Tuning a minibinder against an acetyltransferase

The target is L-methionine sulfoximine/L-methionine sulfone acetyltransferase.

Target sequence: MTYRIRDALHADLPAIRDIYNDAVLNTTAIWNEQPVDLGNRQAWFSARQAQGYPILVIINAEEQVLGYASFGDWRPFDGFRHTVEHSVYVRSDQRGNGLGPRLMAVLLERARGCGKHVMVAAIESGNSASVRLHERLGFISTGQMPQVGTKFGRWLDLTFMQLILNPGAQPPAPHKE

Starting minibinder sequence: MSKKEEILDLIQQLIDLMEKRGGVDAASIRIIRVVVEAGREDDDDDDDDTISTLKELIEVEKARNQ

In silico complex, binder last:
């Protein structure tokens, strides 16, 4: 099977919603418990597009979406504008096939191309595979916050990791306006 | 050209593009390593997937050189 990564299209949103909702219902990757409708993912897509932030899909030869990745602003104050937080999701029947690492590789280069300085990952601390992938990509653990979330009737710990995308770079000059 | 030879060619192209931009940094090396390691050895489909990912990274790097 040959996989390809491309920018998401509006027609991909039903598949993206289904992958998102599987993570909501069946994993600790998303700490919401209620699945979302198509309108929710449409609004999310429009917001990312308005910011010029990519949404990537990884597809098979039949054009089926097998996973997706994106990044958004990490925090709302203007001083954080060069820092983004990412999400990567792979369809449950496709995990273990190298799709996550491939999506992450392309997403990180796109973030560097957007001029972002820091990528933040927020990972449920029991997800050792994700932590190891981020370490291989050069992310450094910056802290653990025990019991800050809950799902499936238990407390969840959060591990923060970060990657400086362009070490040694100075902040971009303030854009006018 | 074998798929392994094509992968090596694509890695060289990517490195050349990065050097034009000012050099290959540690983050770029780790990204290339992760892409190569994501492919499972001895499967033509895994090589095709690695080729496809490297081609996408080359396009991203070309856009950065604009």
């Amino acid at each position: 099977m040959t996989y390809r990564i491309r920018d998401a299209l509006h027609a991909d949103l039903p598949a993206i919603r289904d992958i998102y909702n599987d993570a909501v219902l069946n994993t600790t990757a998303i700490w919401n418990e209620q699945p979302v409708d198509l309108g929710n993912r449409q609004a999310w897509f429009s917001a990312r597009q308005a910011q010029g932030y990519p949404i990537l899909v990884i597809i098979n030869a039949e054009e089926q979406v097998l996973g997706y990745a994106s990044f958004g602003d990490w925090r709302p104050f203007d001083g954080f504008r060069h820092t983004v937080e990412h999400s990567v999701y792979v369809r449950s029947d496709q995990r273990g096939n190298g799709l996550g690492p491939r999506l992450m590789a392309v997403l990180l280069e796109r973030a560097r191309g957007c001029g972002k300085h820091v990528m933040v990952a927020a990972i449920e601390s029991g997800n050792s595979a994700s932590v190891r992938l981020h370490e291989r990509l050069g992310f450094i653990s910056t802290g653990q916050m025990p019991q800050v979330g809950t799902k499936f009737g238990r407390w969840l710990d959060l591990t923060f990791m970060q990657l400086i995308l362009n070490p040694g770079a100075q902040p971009p000059a303030p854009h006018k306006e | 050209m074998s798929k392994k030879e094509e992968i090596l060619d694509l890695i060289q192209q990517l490195i050349d593009l990065m050097e034009k931009r000012g050099g290959v940094d540690a983050a770029s090396i780790r990204i290339i390593r992760v892409v190569v390691e994501a492919g499972r050895e001895d499967d033509d489909d895994d090589d095709d997937d690695t080729i496809s990912t490297l081609k996408e990274l080359i396009e991203v790097e070309k856009a950065r050189n604009q």

Every structure and outcome here reflects a computer prediction of the interface rather than a laboratory measurement.

Is glutamine in place of the binder's Ser52 predicted to improve on the starting design, our first parent sequence? No, it is a step backward. Ser52, in the binder's third helix, hydrogen-bonds to the backbone of target Tyr3. With glutamine, the binder cannot be placed reliably on the target. The longer side chain may overshoot a partner that serine's short hydroxyl reaches easily.

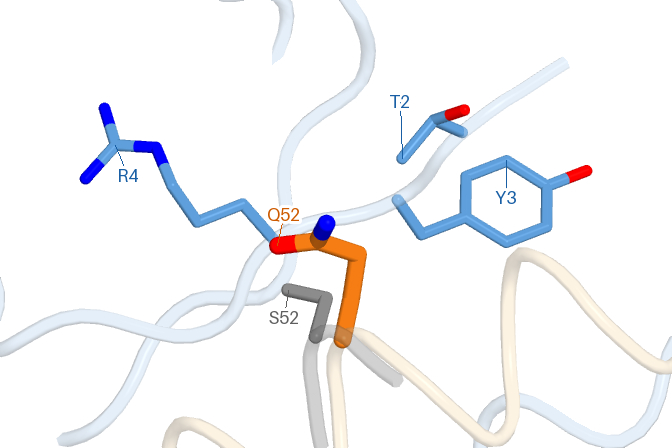
Glutamine (orange) in place of binder Ser52 (gray), with target Thr2, Tyr3 and Arg4 in blue. Here and below, any dashes link polar atoms that lie close in one sampled model; the description keeps to bonds found in a majority of the models.

Does tryptophan in place of binder Glu56 improve predicted recognition of the target? No, recognition worsens. This third-helix glutamate rests against target Val106 and lies near the like charge of target Asp7. The swap removes that charge but leaves the binding arrangement uncertain, suggesting that the bulky ring costs more than any relief from repulsion is worth.

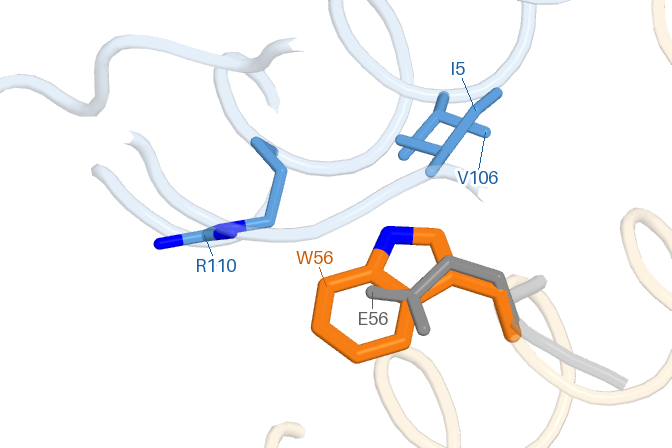
Tryptophan in place of binder Glu56, with target Ile5, Val106 and Arg110.

Which way does predicted affinity move with phenylalanine in place of binder Leu57? Sharply downward. From the third helix, leucine nestles against target Val106 and Glu109, whereas phenylalanine yields no dependable model of the complex. Both are hydrophobic, so the trouble is probably the size and shape of the rigid ring.

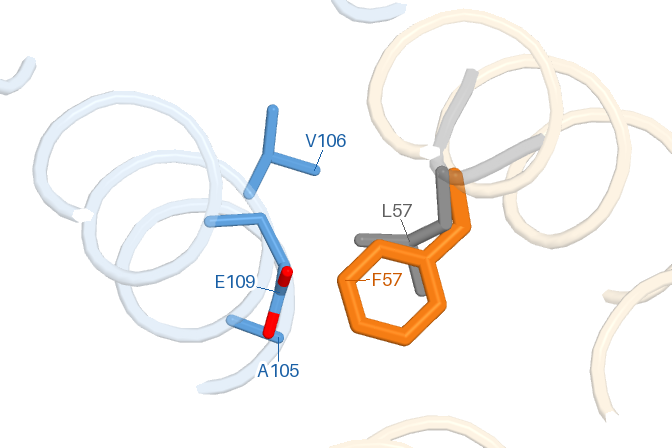
Phenylalanine in place of binder Leu57, with target Ala105, Val106 and Glu109.

Could glutamate in place of binder Asp49 weaken the interaction? Yes, it is predicted to. Asp49, also in the third helix, touches target Thr2, Tyr3 and Arg102. Its side chain hydrogen-bonds to the backbone of Tyr3, and its own backbone to Arg102. With glutamate, the binder's position becomes doubtful. Since the charge is unchanged, the extra carbon is the likely problem.

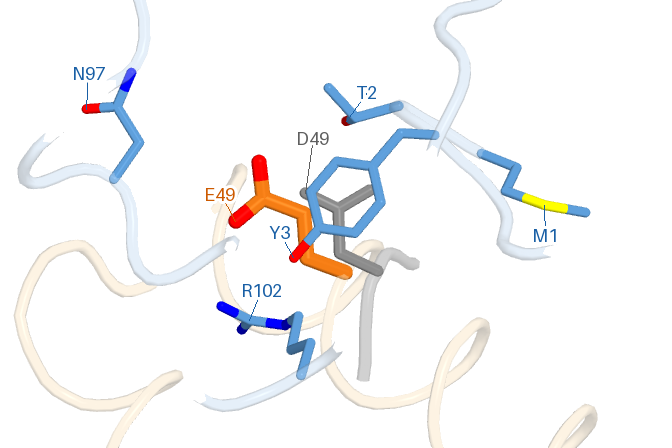
Glutamate in place of binder Asp49, with target Met1, Thr2, Tyr3, Asn97 and Arg102.

How does histidine in place of binder Arg30 fare against the parent sequence? Far worse, by prediction. Arg30, in the second helix, lies against target Leu137 and Gly138, and the histidine variant finds no convincing fit. Its ring may sit awkwardly where a flexible chain can adapt, though this trial cannot separate losing arginine from gaining histidine.

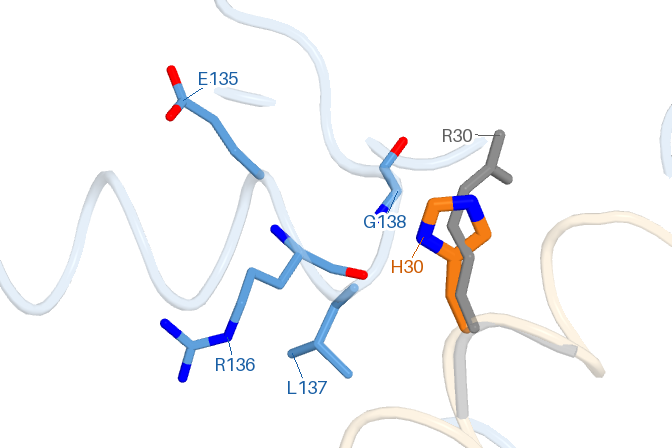
Histidine in place of binder Arg30, with target Glu135, Arg136, Leu137 and Gly138.

Would tryptophan in place of binder Val34 help or hurt the modelled interaction? It hurts badly. This second-helix valine sits among target Pro101, Arg136 and Leu137. With tryptophan, no trustworthy complex emerges, plausibly because a space suited to valine cannot take a double ring.

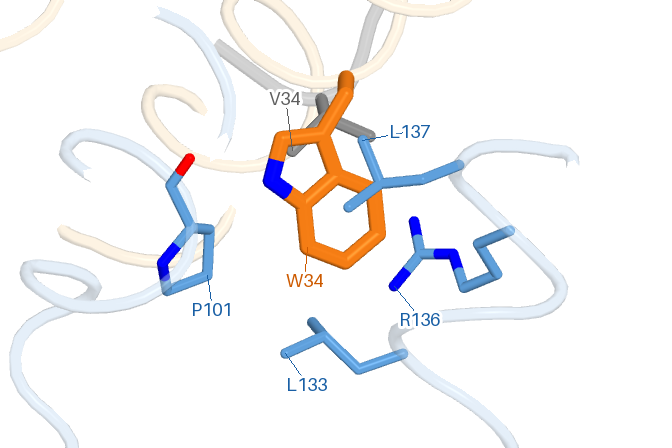
Tryptophan in place of binder Val34, with target Pro101, Leu133, Arg136 and Leu137.

Is valine in place of binder Ala27 predicted to improve on the parent sequence? Yes, by a wide margin. Alanine, early in the second helix, only grazes target Arg112. Valine presses against that arginine and also reaches target Leu163 and Pro167. Its two extra methyl groups appear to cover nonpolar surface that alanine leaves open. This variant becomes the parent sequence.

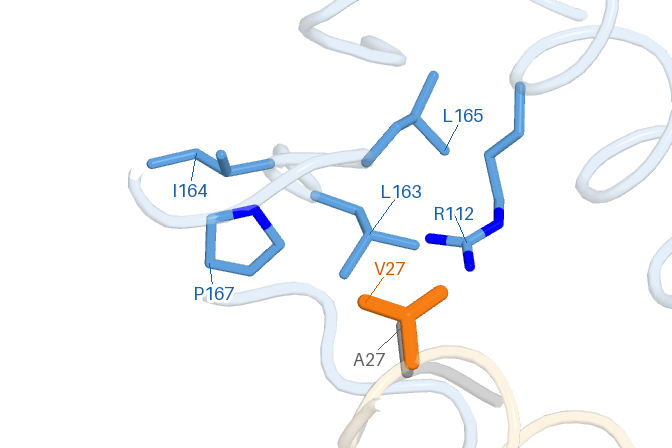
Valine in place of binder Ala27, with target Arg112, Leu163, Ile164, Leu165 and Pro167.

Does tyrosine in place of binder Val34 improve predicted recognition? No, recognition becomes much worse. Tyrosine keeps valine's target neighbors, Pro101, Arg136 and Leu137, but contacts vanish elsewhere: binder Val27 leaves target Leu163, and binder Ala38 and Thr53 both leave target Arg102. The large ring seems to prop the surfaces apart, which would also fit the tryptophan result.

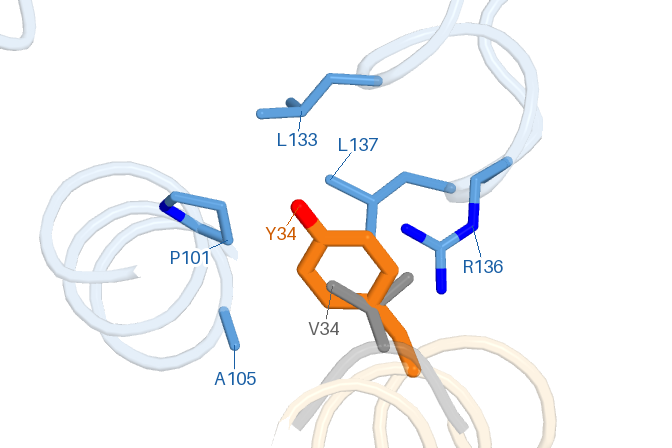
Tyrosine in place of binder Val34, with target Pro101, Ala105, Leu133, Arg136 and Leu137.

Where does computed affinity go with leucine in place of binder Asp47? Upward. Neither residue at this third-helix position touches the target consistently, so contacts do not explain the gain. Leucine favors helices more than aspartate does and interrupts a long acidic run, so it may steady the binder itself. Leu47 joins Val27 in the parent sequence.

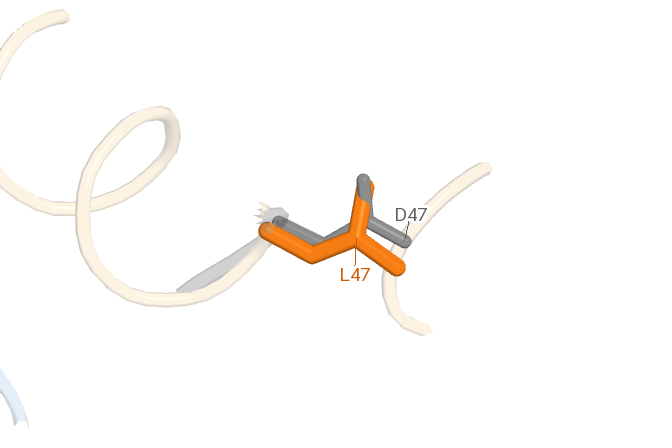
Leucine in place of binder Asp47, with no target residue near enough to show.

Could serine in place of binder Val27 weaken the interaction? Yes, the predicted loss is large. In the current parent sequence, valine leans on target Arg112 and Pro167. Serine trades that packing for a hydrogen bond to Arg112, which meanwhile loses its salt bridge with binder Asp25 and its hydrogen bond with binder Ser28. A close approach between Arg112 and the like charge of binder Arg21 also disappears, evidently without compensating. Like alanine, serine probably offers too little nonpolar bulk.

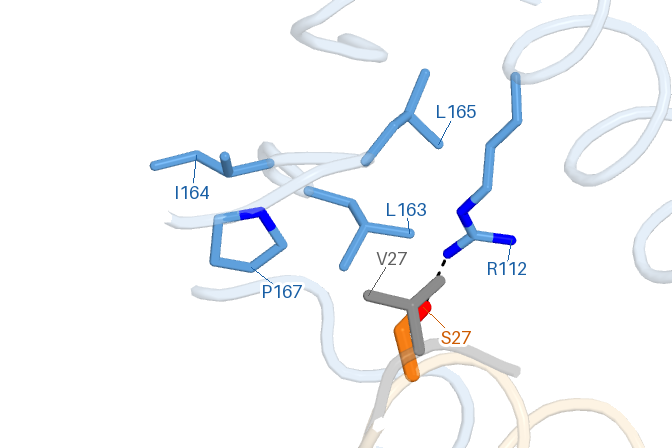
Serine in place of binder Val27, with target Arg112, Leu163, Ile164, Leu165 and Pro167.

How does glutamate in place of binder Asp25 compare with the parent sequence? It is predicted to fare much worse. Both residues form a salt bridge from this loop to target Arg112, and the variant even adds a hydrogen bond from binder Arg33 to the backbone of target Arg136. The contacts leave the drop unexplained; perhaps the longer side chain strains the loop.

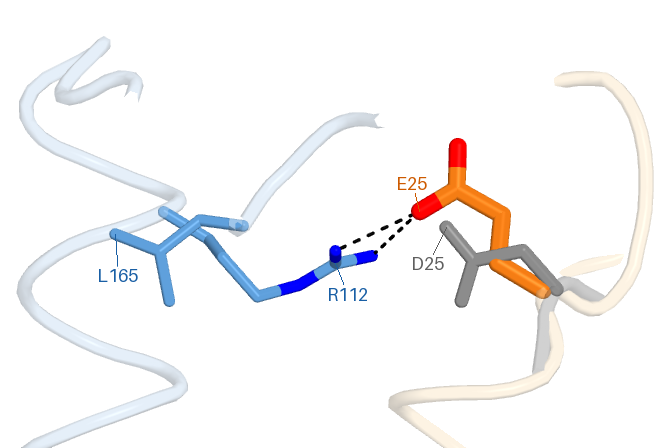
Glutamate in place of binder Asp25, with target Arg112 and Leu165.

Would alanine in place of binder Arg30 help or hurt the predicted interaction? Neither, really. Alanine still meets target Leu137, though it no longer reaches Gly138. Arginine's length and charge therefore look dispensable, and histidine's poor showing more likely comes from its ring. The parent sequence keeps Arg30.

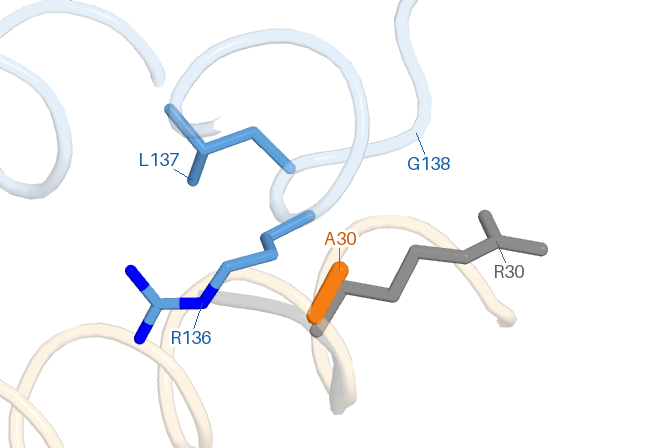
Alanine in place of binder Arg30, with target Arg136, Leu137 and Gly138.

Is methionine in place of binder Ile31 expected to be an improvement? No, it is a big step backward. Ile31 extends from the second helix onto Ala105, Leu108 and Glu109 of a target helix. With methionine, the prediction cannot settle on how the proteins meet. The site seems to prefer a compact, branched shape to a longer, floppier one.

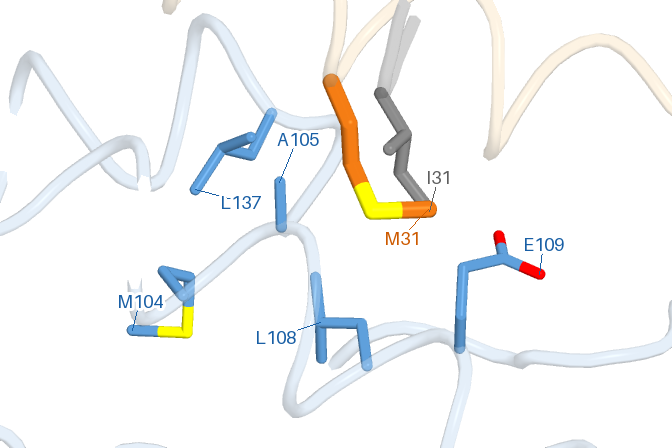
Methionine in place of binder Ile31, with target Met104, Ala105, Leu108, Glu109 and Leu137.

Does asparagine in place of binder Asp49 improve modelled recognition? Yes, recognition improves. In the parent sequence, aspartate touches target Tyr3 and Arg102 and hydrogen-bonds to the Tyr3 backbone. Asparagine keeps that bond, adds one to the backbone of target Met1, and lies against target Thr2 and Tyr3. Binder Asp45 also gains contact with Thr2, while binder Glu56 loses target Ile5. Unlike glutamate, asparagine preserves aspartate's reach, and its amide can donate hydrogen bonds as well as accept them, which likely suits exposed backbone. The swap is carried forward.

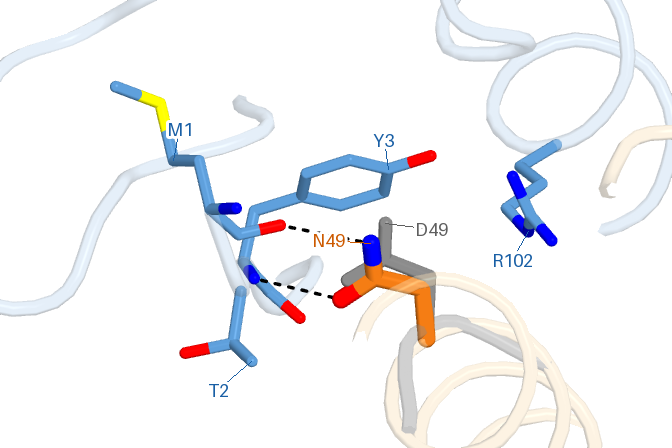
Asparagine in place of binder Asp49, with target Met1, Thr2, Tyr3 and Arg102.

Which direction does predicted affinity take with glycine in place of binder Asp42? Steeply downward. Neither loop residue makes lasting contact with the target, but binder Ala38 loses touch with target Arg102. The effect is presumably indirect, with flexible glycine loosening the link between the second and third helices.

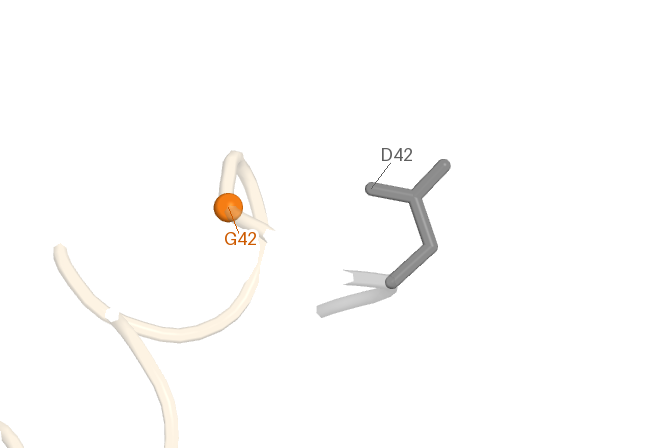
Glycine in place of binder Asp42, with the old binder overlaid on the new pose and no target residue near enough to show.

The best design overall carries valine in place of Ala27, leucine in place of Asp47 and asparagine in place of Asp49. It is predicted to be far better than the start, and its interface is modelled with confidence.

Final sequence: MSKKEEILDLIQQLIDLMEKRGGVDAVSIRIIRVVVEAGREDDDDDLDNTISTLKELIEVEKARNQ

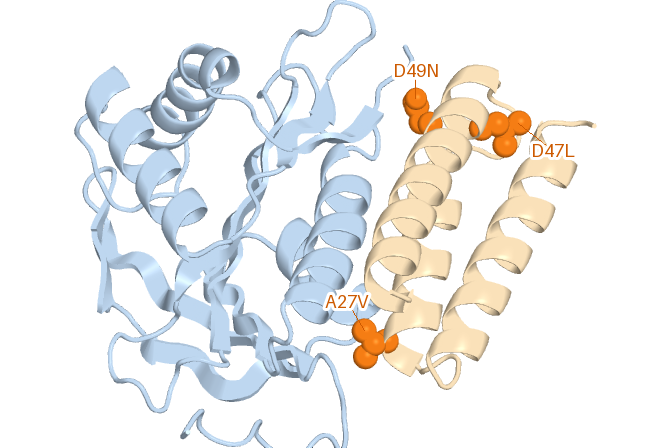
The whole final complex, with the target pale blue, the binder pale orange and the changed side chains as orange spheres.

For this target, the predictions favor closely fitting aliphatic side chains on the binder's second and third helices. Binder Ile31, Val34 and Leu57 cover the target helix from Pro101 to Glu109, with Val34 also reaching target Arg136 and Leu137. Binder position 27 does best with valine's nonpolar bulk beside target Arg112, Leu163 and Pro167.

Around that core, they favor short polar residues on the binder: Asp25 to pair with target Arg112, and Asn49 and Ser52 to hydrogen-bond with the backbone at the target's N-terminus. Binder position 30 accepts arginine or alanine, and away from the interface, leucine at 47 and aspartate at 42 are preferred.

The predictions argue against rings at binder positions 30, 34, 56 and 57, longer side chains at 25, 31, 49 and 52, smaller ones at 27, and glycine at 42. Here, added bulk at the interface pays off only where the original side chain scarcely reaches the target.